Q: The target is a bacterial DUF2007 domain-containing protein: MNWVTVHKANGVTAAEILKNMLESFGIPARVSYEAAGKIYGLTMDGMGVAALLVPENRAQEAQDILAEHFTVEA

The starting binder is a nanobody, numbered sequentially along its chain: QVQLVESGGGLVQAGGSLRLSCTASGRTSGIFIMAWFRQAPGKERDRVSAILIRSGKTWYHDSVKGRFTISRDNAKNTVYLQMNSLKPEDTAVYYCAAYARSESNPYAYTIYWGQGTQVTVSS

Here is the predicted structure of the unmutated complex.
Amino acid sequence: MNWVTVHKANGVTAAEILKNMLESFGIPARVSYEAAGKIYGLTMDGMGVAALLVPENRAQEAQDILAEHFTVEA
Amino acid sequence: QVQLVESGGGLVQAGGSLRLSCTASGRTSGIFIMAWFRQAPGKERDRVSAILIRSGKTWYHDSVKGRFTISRDNAKNTVYLQMNSLKPEDTAVYYCAAYARSESNPYAYTIYWGQGTQVTVSS
Repeated sequence: MNWVTVHKANGVTAAEILKNMLESFGIPARVSYEAAGKIYGLTMDGMGVAALLVPENRAQEAQDILAEHFTVEA
Repeated sequence: QVQLVESGGGLVQAGGSLRLSCTASGRTSGIFIMAWFRQAPGKERDRVSAILIRSGKTWYHDSVKGRFTISRDNAKNTVYLQMNSLKPEDTAVYYCAAYARSESNPYAYTIYWGQGTQVTVSS
């Protein structure tokens, strides 16, 4: 099972919120931290980029859900 | 902020049909997904079907594909679940859910739940 990135969030808290949303739809999801978060003293809430990953065969569904969530109101 | 009112549950013979309804009221403009979940005794609550409000795309759990249809009546803020070819394993409490985005945090959302409606399929 290949895991693919479907979103890059501004911080781990944002990524975890989106992970929980996808899991509520039955889509397995993982949060992965960027390598920059391993640089001395730079890993902080809201400072690092966190990737949201899902199984490749669920990626289109996950992307559709995320797009719906972020759709701007008219 | 959002209220969900469900109806349409009941007892039906295997092979029969039921139609569940869920009407959203209150601050509904932030709703971006409506979904049906179900929970059988001793089991976890599972998503059955969902509809993405703006795109209209639908999703179905594999166990109900081809038998259940989710739809939405734009004029009434109502979603339906048409359940055909019902089986005893479909017996559960069915819950309507609405996912509503936060105005202040672009990532935040709230899930509102209905009270649940019992569906019982006799063999």

Where do they meet?

A: Mainly on the target's helices, around I17, M21, S24 and F25 and from E61 to F70, and on its C-terminal tail. All three binder CDRs take part, along with framework residue R47. Every structure and binding outcome here is computed, not measured.

Q: Do the mutations P106M and Y109A together improve or worsen predicted binding?

A: Neither; they look neutral. In CDR3, M106 keeps the backbone hydrogen bond to target H69. A109 still touches target M21 but loses the tyrosine's hydrogen bond there and its contact with target I17. The starting design remains the running best.

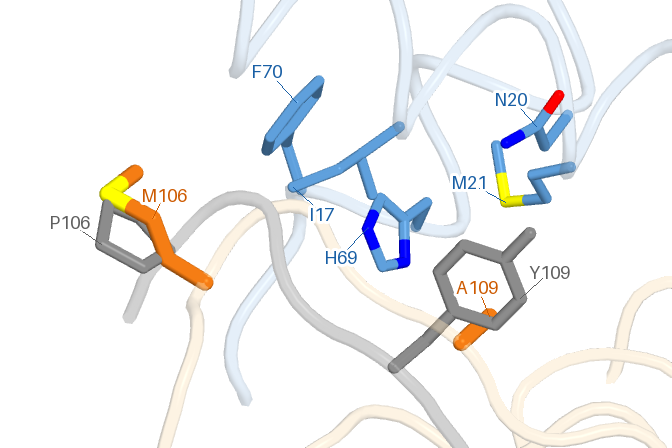
P106M and Y109A near target I17, M21, H69 and F70, with old side chains gray, new ones orange and the target blue. Here and below, any dashes link polar atoms that lie close in one sampled model; only those that persist from model to model count as bonds in the text.

Q: Does Y99N make the binder less effective?

A: No, it is predicted to be about equally effective. This CDR3 asparagine preserves the hydrogen bond to target S24 and contact with F25, while losing M21. The ring seems dispensable, but the mutation is not kept.

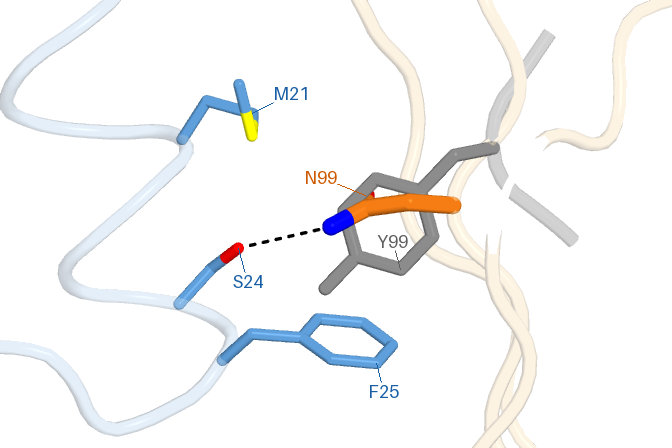
Y99N beside target M21, S24 and F25.

Q: I33A with P106M: gain, loss, or wash?

A: A predicted gain, and the new running best. In CDR1, the smaller A33 still meets target F25. M106 trades its backbone bond to target H69 for hydrophobic contact with F70, while binder R101 gains a bond to that residue's backbone. The loops may settle better, though neither mutation is tested alone.

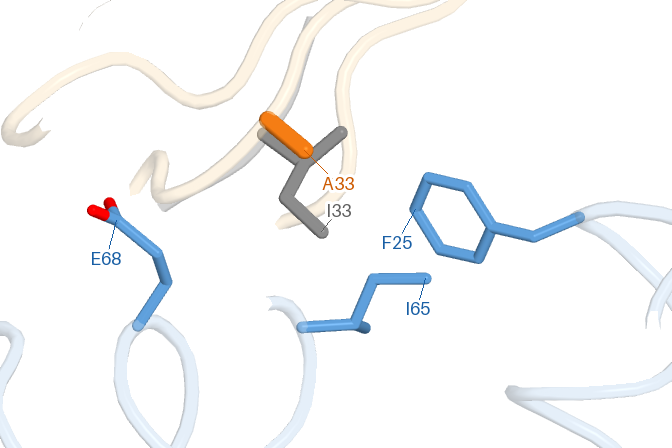
I33A with target F25, I65 and E68.

Q: How does binding shift, if at all, with E103P and A108G?

A: It shifts upward in the prediction, and both CDR3 mutations are carried forward. P103 only grazes target A74, which the glutamate rested against, while G108 gains a backbone hydrogen bond to target H69. Proline restricts a backbone and glycine frees it, so together they may favor a better-fitting loop.

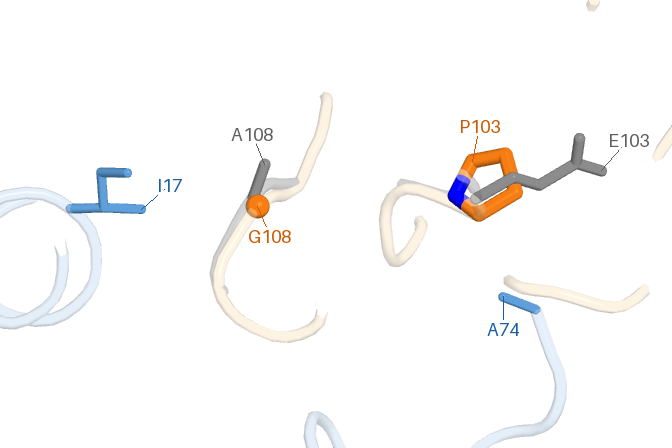
E103P and A108G with target I17 and A74.

Q: Any binding benefit from Y99G?

A: No predicted benefit, no harm, so the running best stands. Glycine loses the bond to target S24 and most contact with F25, but binder F32 and F37 now reach that ring, perhaps compensating.

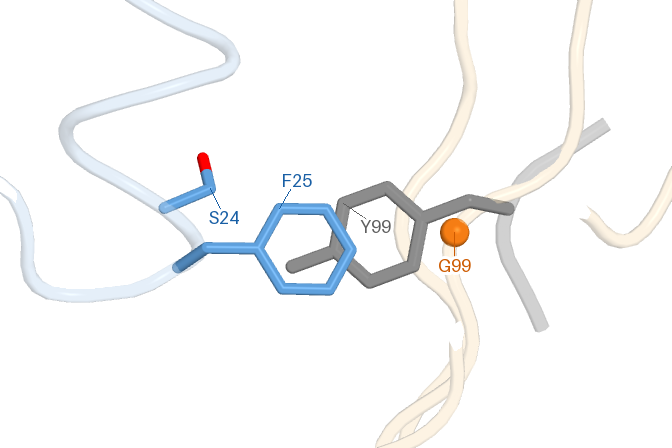
Y99G beside target S24 and F25.

Q: Do Y107Q and G108R improve or worsen binding?

A: They worsen it sharply in the model. Binder Y107 lies against target A14, L18 and F70 and hydrogen-bonds to N10 and H69. Glutamine retains only A14 and F70. R108 reaches target I17 but loses glycine's bond to H69. Poorer filling of a hydrophobic patch and lost backbone bonds could both contribute.

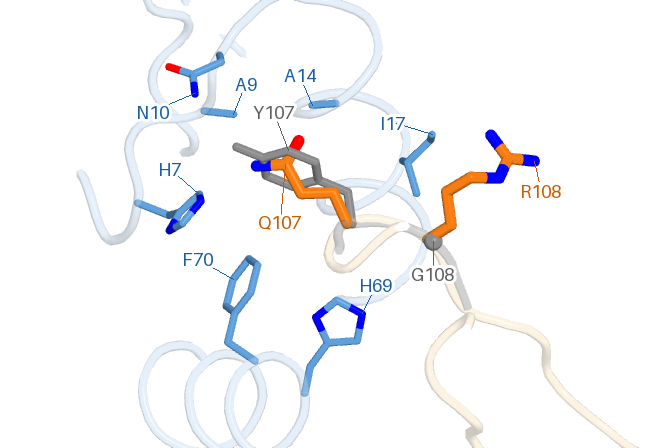
Y107Q and G108R near target N10, A14, I17, H69 and F70.

Q: Do F32H and Y109Q make the binder less effective?

A: Yes, far less effective, by prediction. In CDR1, H32 gains a hydrogen bond to target H69 and touches F25, but leaves M21. Q109 loses target I17 and bonds to S24 instead of the M21 backbone. The new bonds probably cannot repay the lost hydrophobic contact.

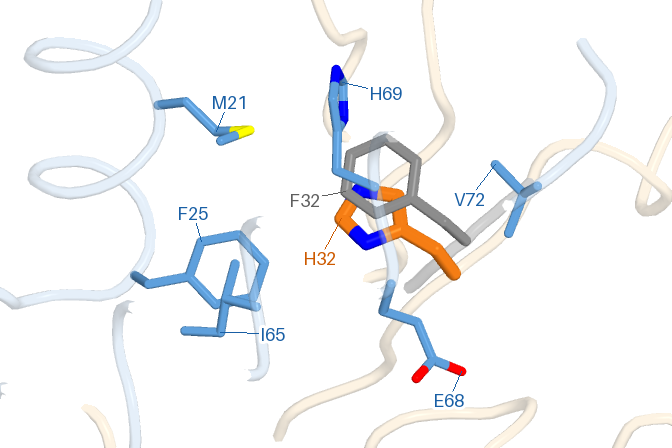
F32H among target M21, F25, E68, H69 and V72.

Q: Is L52R a gain, a loss, or a wash?

A: A large predicted loss. This CDR2 leucine nestles against target D64, I65 and E68. Arginine might seem suited to those acids, but the variant cannot be placed reliably, so its contacts are unknown. A long, charged side chain may not fit over I65.

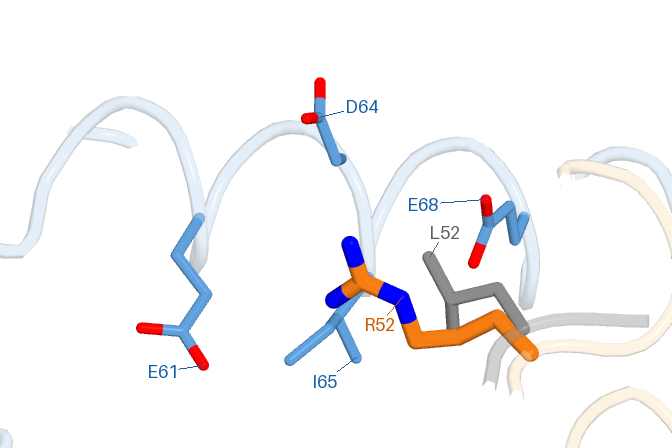
L52R near target E61, D64, I65 and E68.

Q: Which way, if any, does W59S shift binding?

A: Predicted binding rises, making this the running best. At the end of CDR2, serine keeps a hydrogen bond to target E61 while shedding tryptophan's packing against E61 and I65. Binder R101 also reaches target A74. A small polar group may suit this acidic edge, though the contacts do not fully explain the gain.

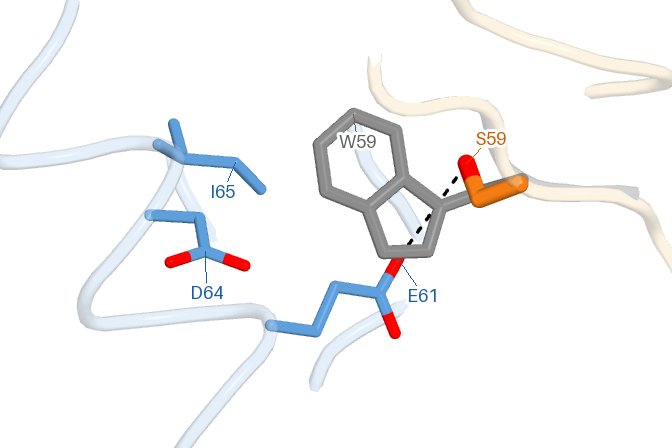
W59S beside target E61, D64 and I65.

Q: Does R101I bring any benefit?

A: None; it is a predicted liability. In CDR3, arginine touches target H69, V72 and A74 and hydrogen-bonds to the backbone of F70 and V72. Isoleucine keeps only the V72 contact. The tail seems to need a long hydrogen-bond donor.

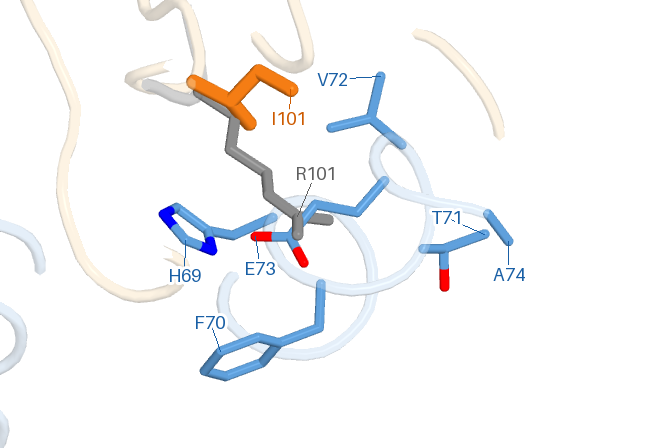
R101I along target H69 through A74.

Q: Is binding better or worse with I53Y and R54Y?

A: It is predicted to be worse. Both CDR2 positions retain their backbone bonds to target E68, and Y54 adds contact with E68 and V72, while binder R101 loses target A74. Removing a positive charge near an acidic surface may hurt, but the contacts leave the cause unclear.

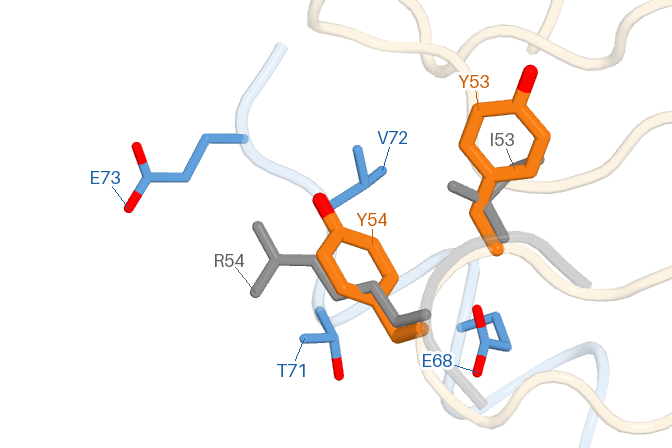
I53Y and R54Y near target E68, T71, V72 and E73.

Q: Do F32S and Y109F leave the binder less effective?

A: Yes, less effective in the model. S32 hydrogen-bonds to target H69 but loses M21 and E68. F109 leaves target M21 and spreads over A14, I17, L18, H69 and F70, while binder R47 loses its hold on target F25. The rearrangement apparently fails to replace what is lost.

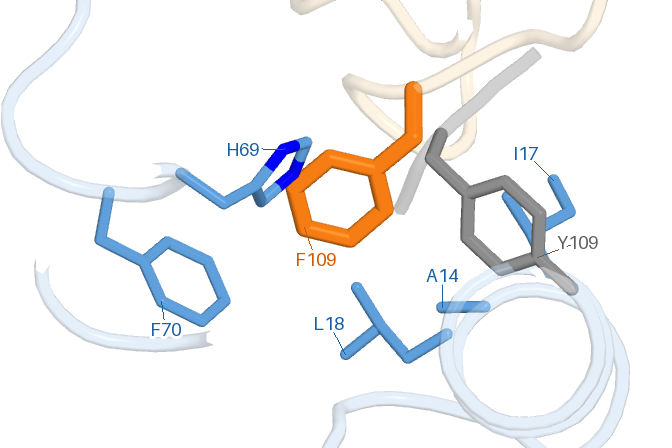
Y109F near target A14, I17, L18, H69 and F70, with the old binder overlaid on the new pose.

Q: What about S102Y: gain, loss, or wash?

A: A predicted wash, and it is not kept. Either side chain at this CDR3 position merely brushes target A74, so the ring probably has little to grip. Binder P103 gains contact with A74 as R101 loses it.

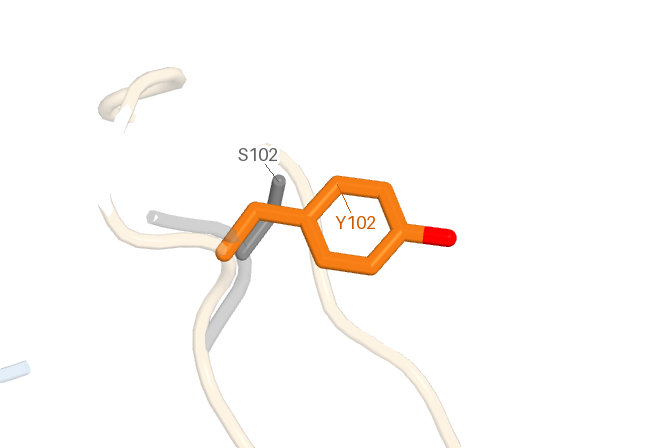
S102Y, with no target residue near enough to show.

Q: How does binding move with A33N and R replacing Y at 107, that is, Y107R?

A: Steeply downward in the prediction, and the pose changes. N33 adds target M21 and a bond to S24. R107 only skims target N10 and A14, losing the tyrosine's hydrogen bonds and its packing against A9, L18 and F70. Charge probably suits that patch poorly, though N33 may share the blame.

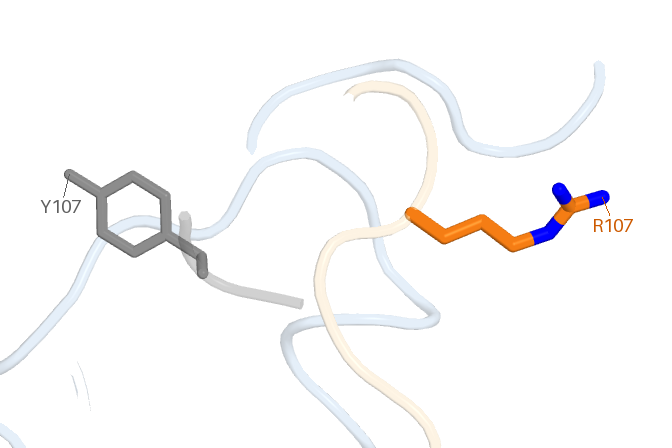
Y107R, with the old binder overlaid on the new pose and no target residue near enough to show.

Q: Any benefit from L52F with Y99F?

A: None; predicted binding falls. F52 keeps leucine's contacts and adds target F25, while F99 loses the bond to target S24. Since position 99 tolerates even glycine, crowding at 52 is the likelier cause, though unproven.

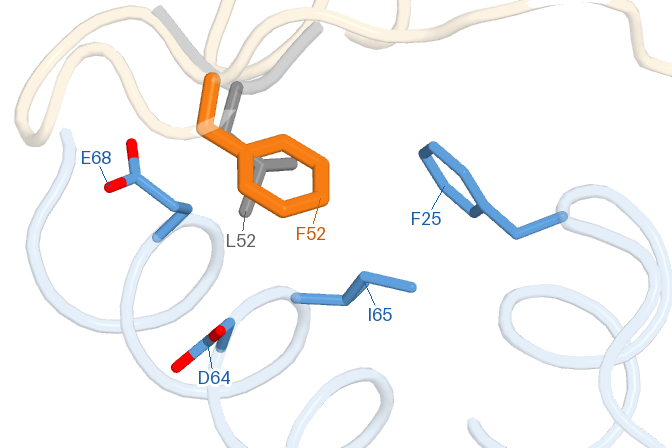
L52F among target F25, D64, I65 and E68.

Q: Does F32T improve or worsen binding?

A: It greatly worsens predicted binding. Threonine hydrogen-bonds to target H69 but abandons M21, E68 and V72. The pose shifts, and binder R47 loses target F25. This single mutation suggests that the phenyl ring braces the binder across both helices.

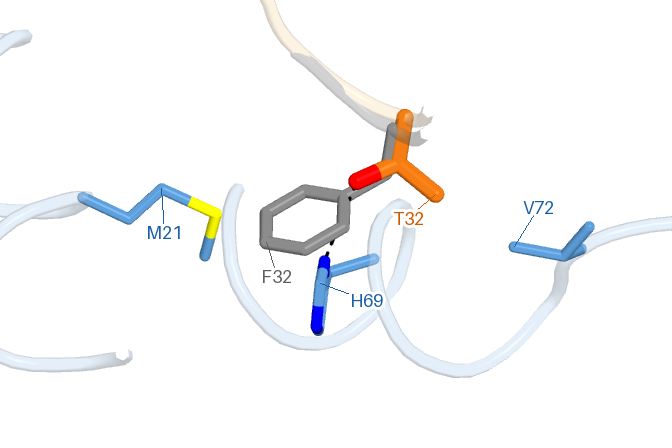
F32T near target M21, H69 and V72, with the old binder overlaid on the new pose.

Q: Which design is best overall?

A: The one carrying I33A, W59S, E103P, P106M and A108G. It has a confidently modelled interface and is predicted to bind far better than the start: QVQLVESGGGLVQAGGSLRLSCTASGRTSGIFAMAWFRQAPGKERDRVSAILIRSGKTSYHDSVKGRFTISRDNAKNTVYLQMNSLKPEDTAVYYCAAYARSPSNMYGYTIYWGQGTQVTVSS

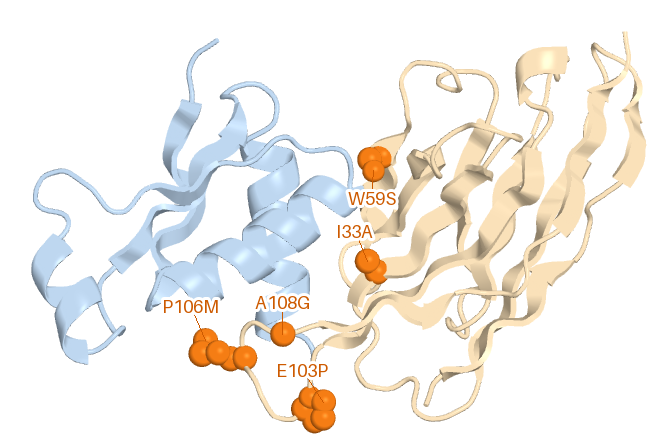
The final complex, with the target pale blue, the binder pale orange and side chains that differ from the start as orange spheres.

Q: What does this target want from a binder?

A: The predictions favor hydrophobic anchors: binder F32 across target M21 and H69, L52 over target I65, and probably Y107 against target A14, L18 and F70. They also favor binder R101 bonding to the backbone of the target's tail, and a small polar residue at binder 59 beside target E61. CDR2 holds target E68 through backbone bonds throughout the improved designs. Alanine at binder 33, proline at 103, methionine at 106 and glycine at 108 are favored in their tested pairs, while 99 and 102 appear tolerant.

The predictions argue against polar replacements at binder 32 or 107, charge or extra bulk at 52, paired tyrosines at 53 and 54, and trading R101 for a short hydrophobic side chain.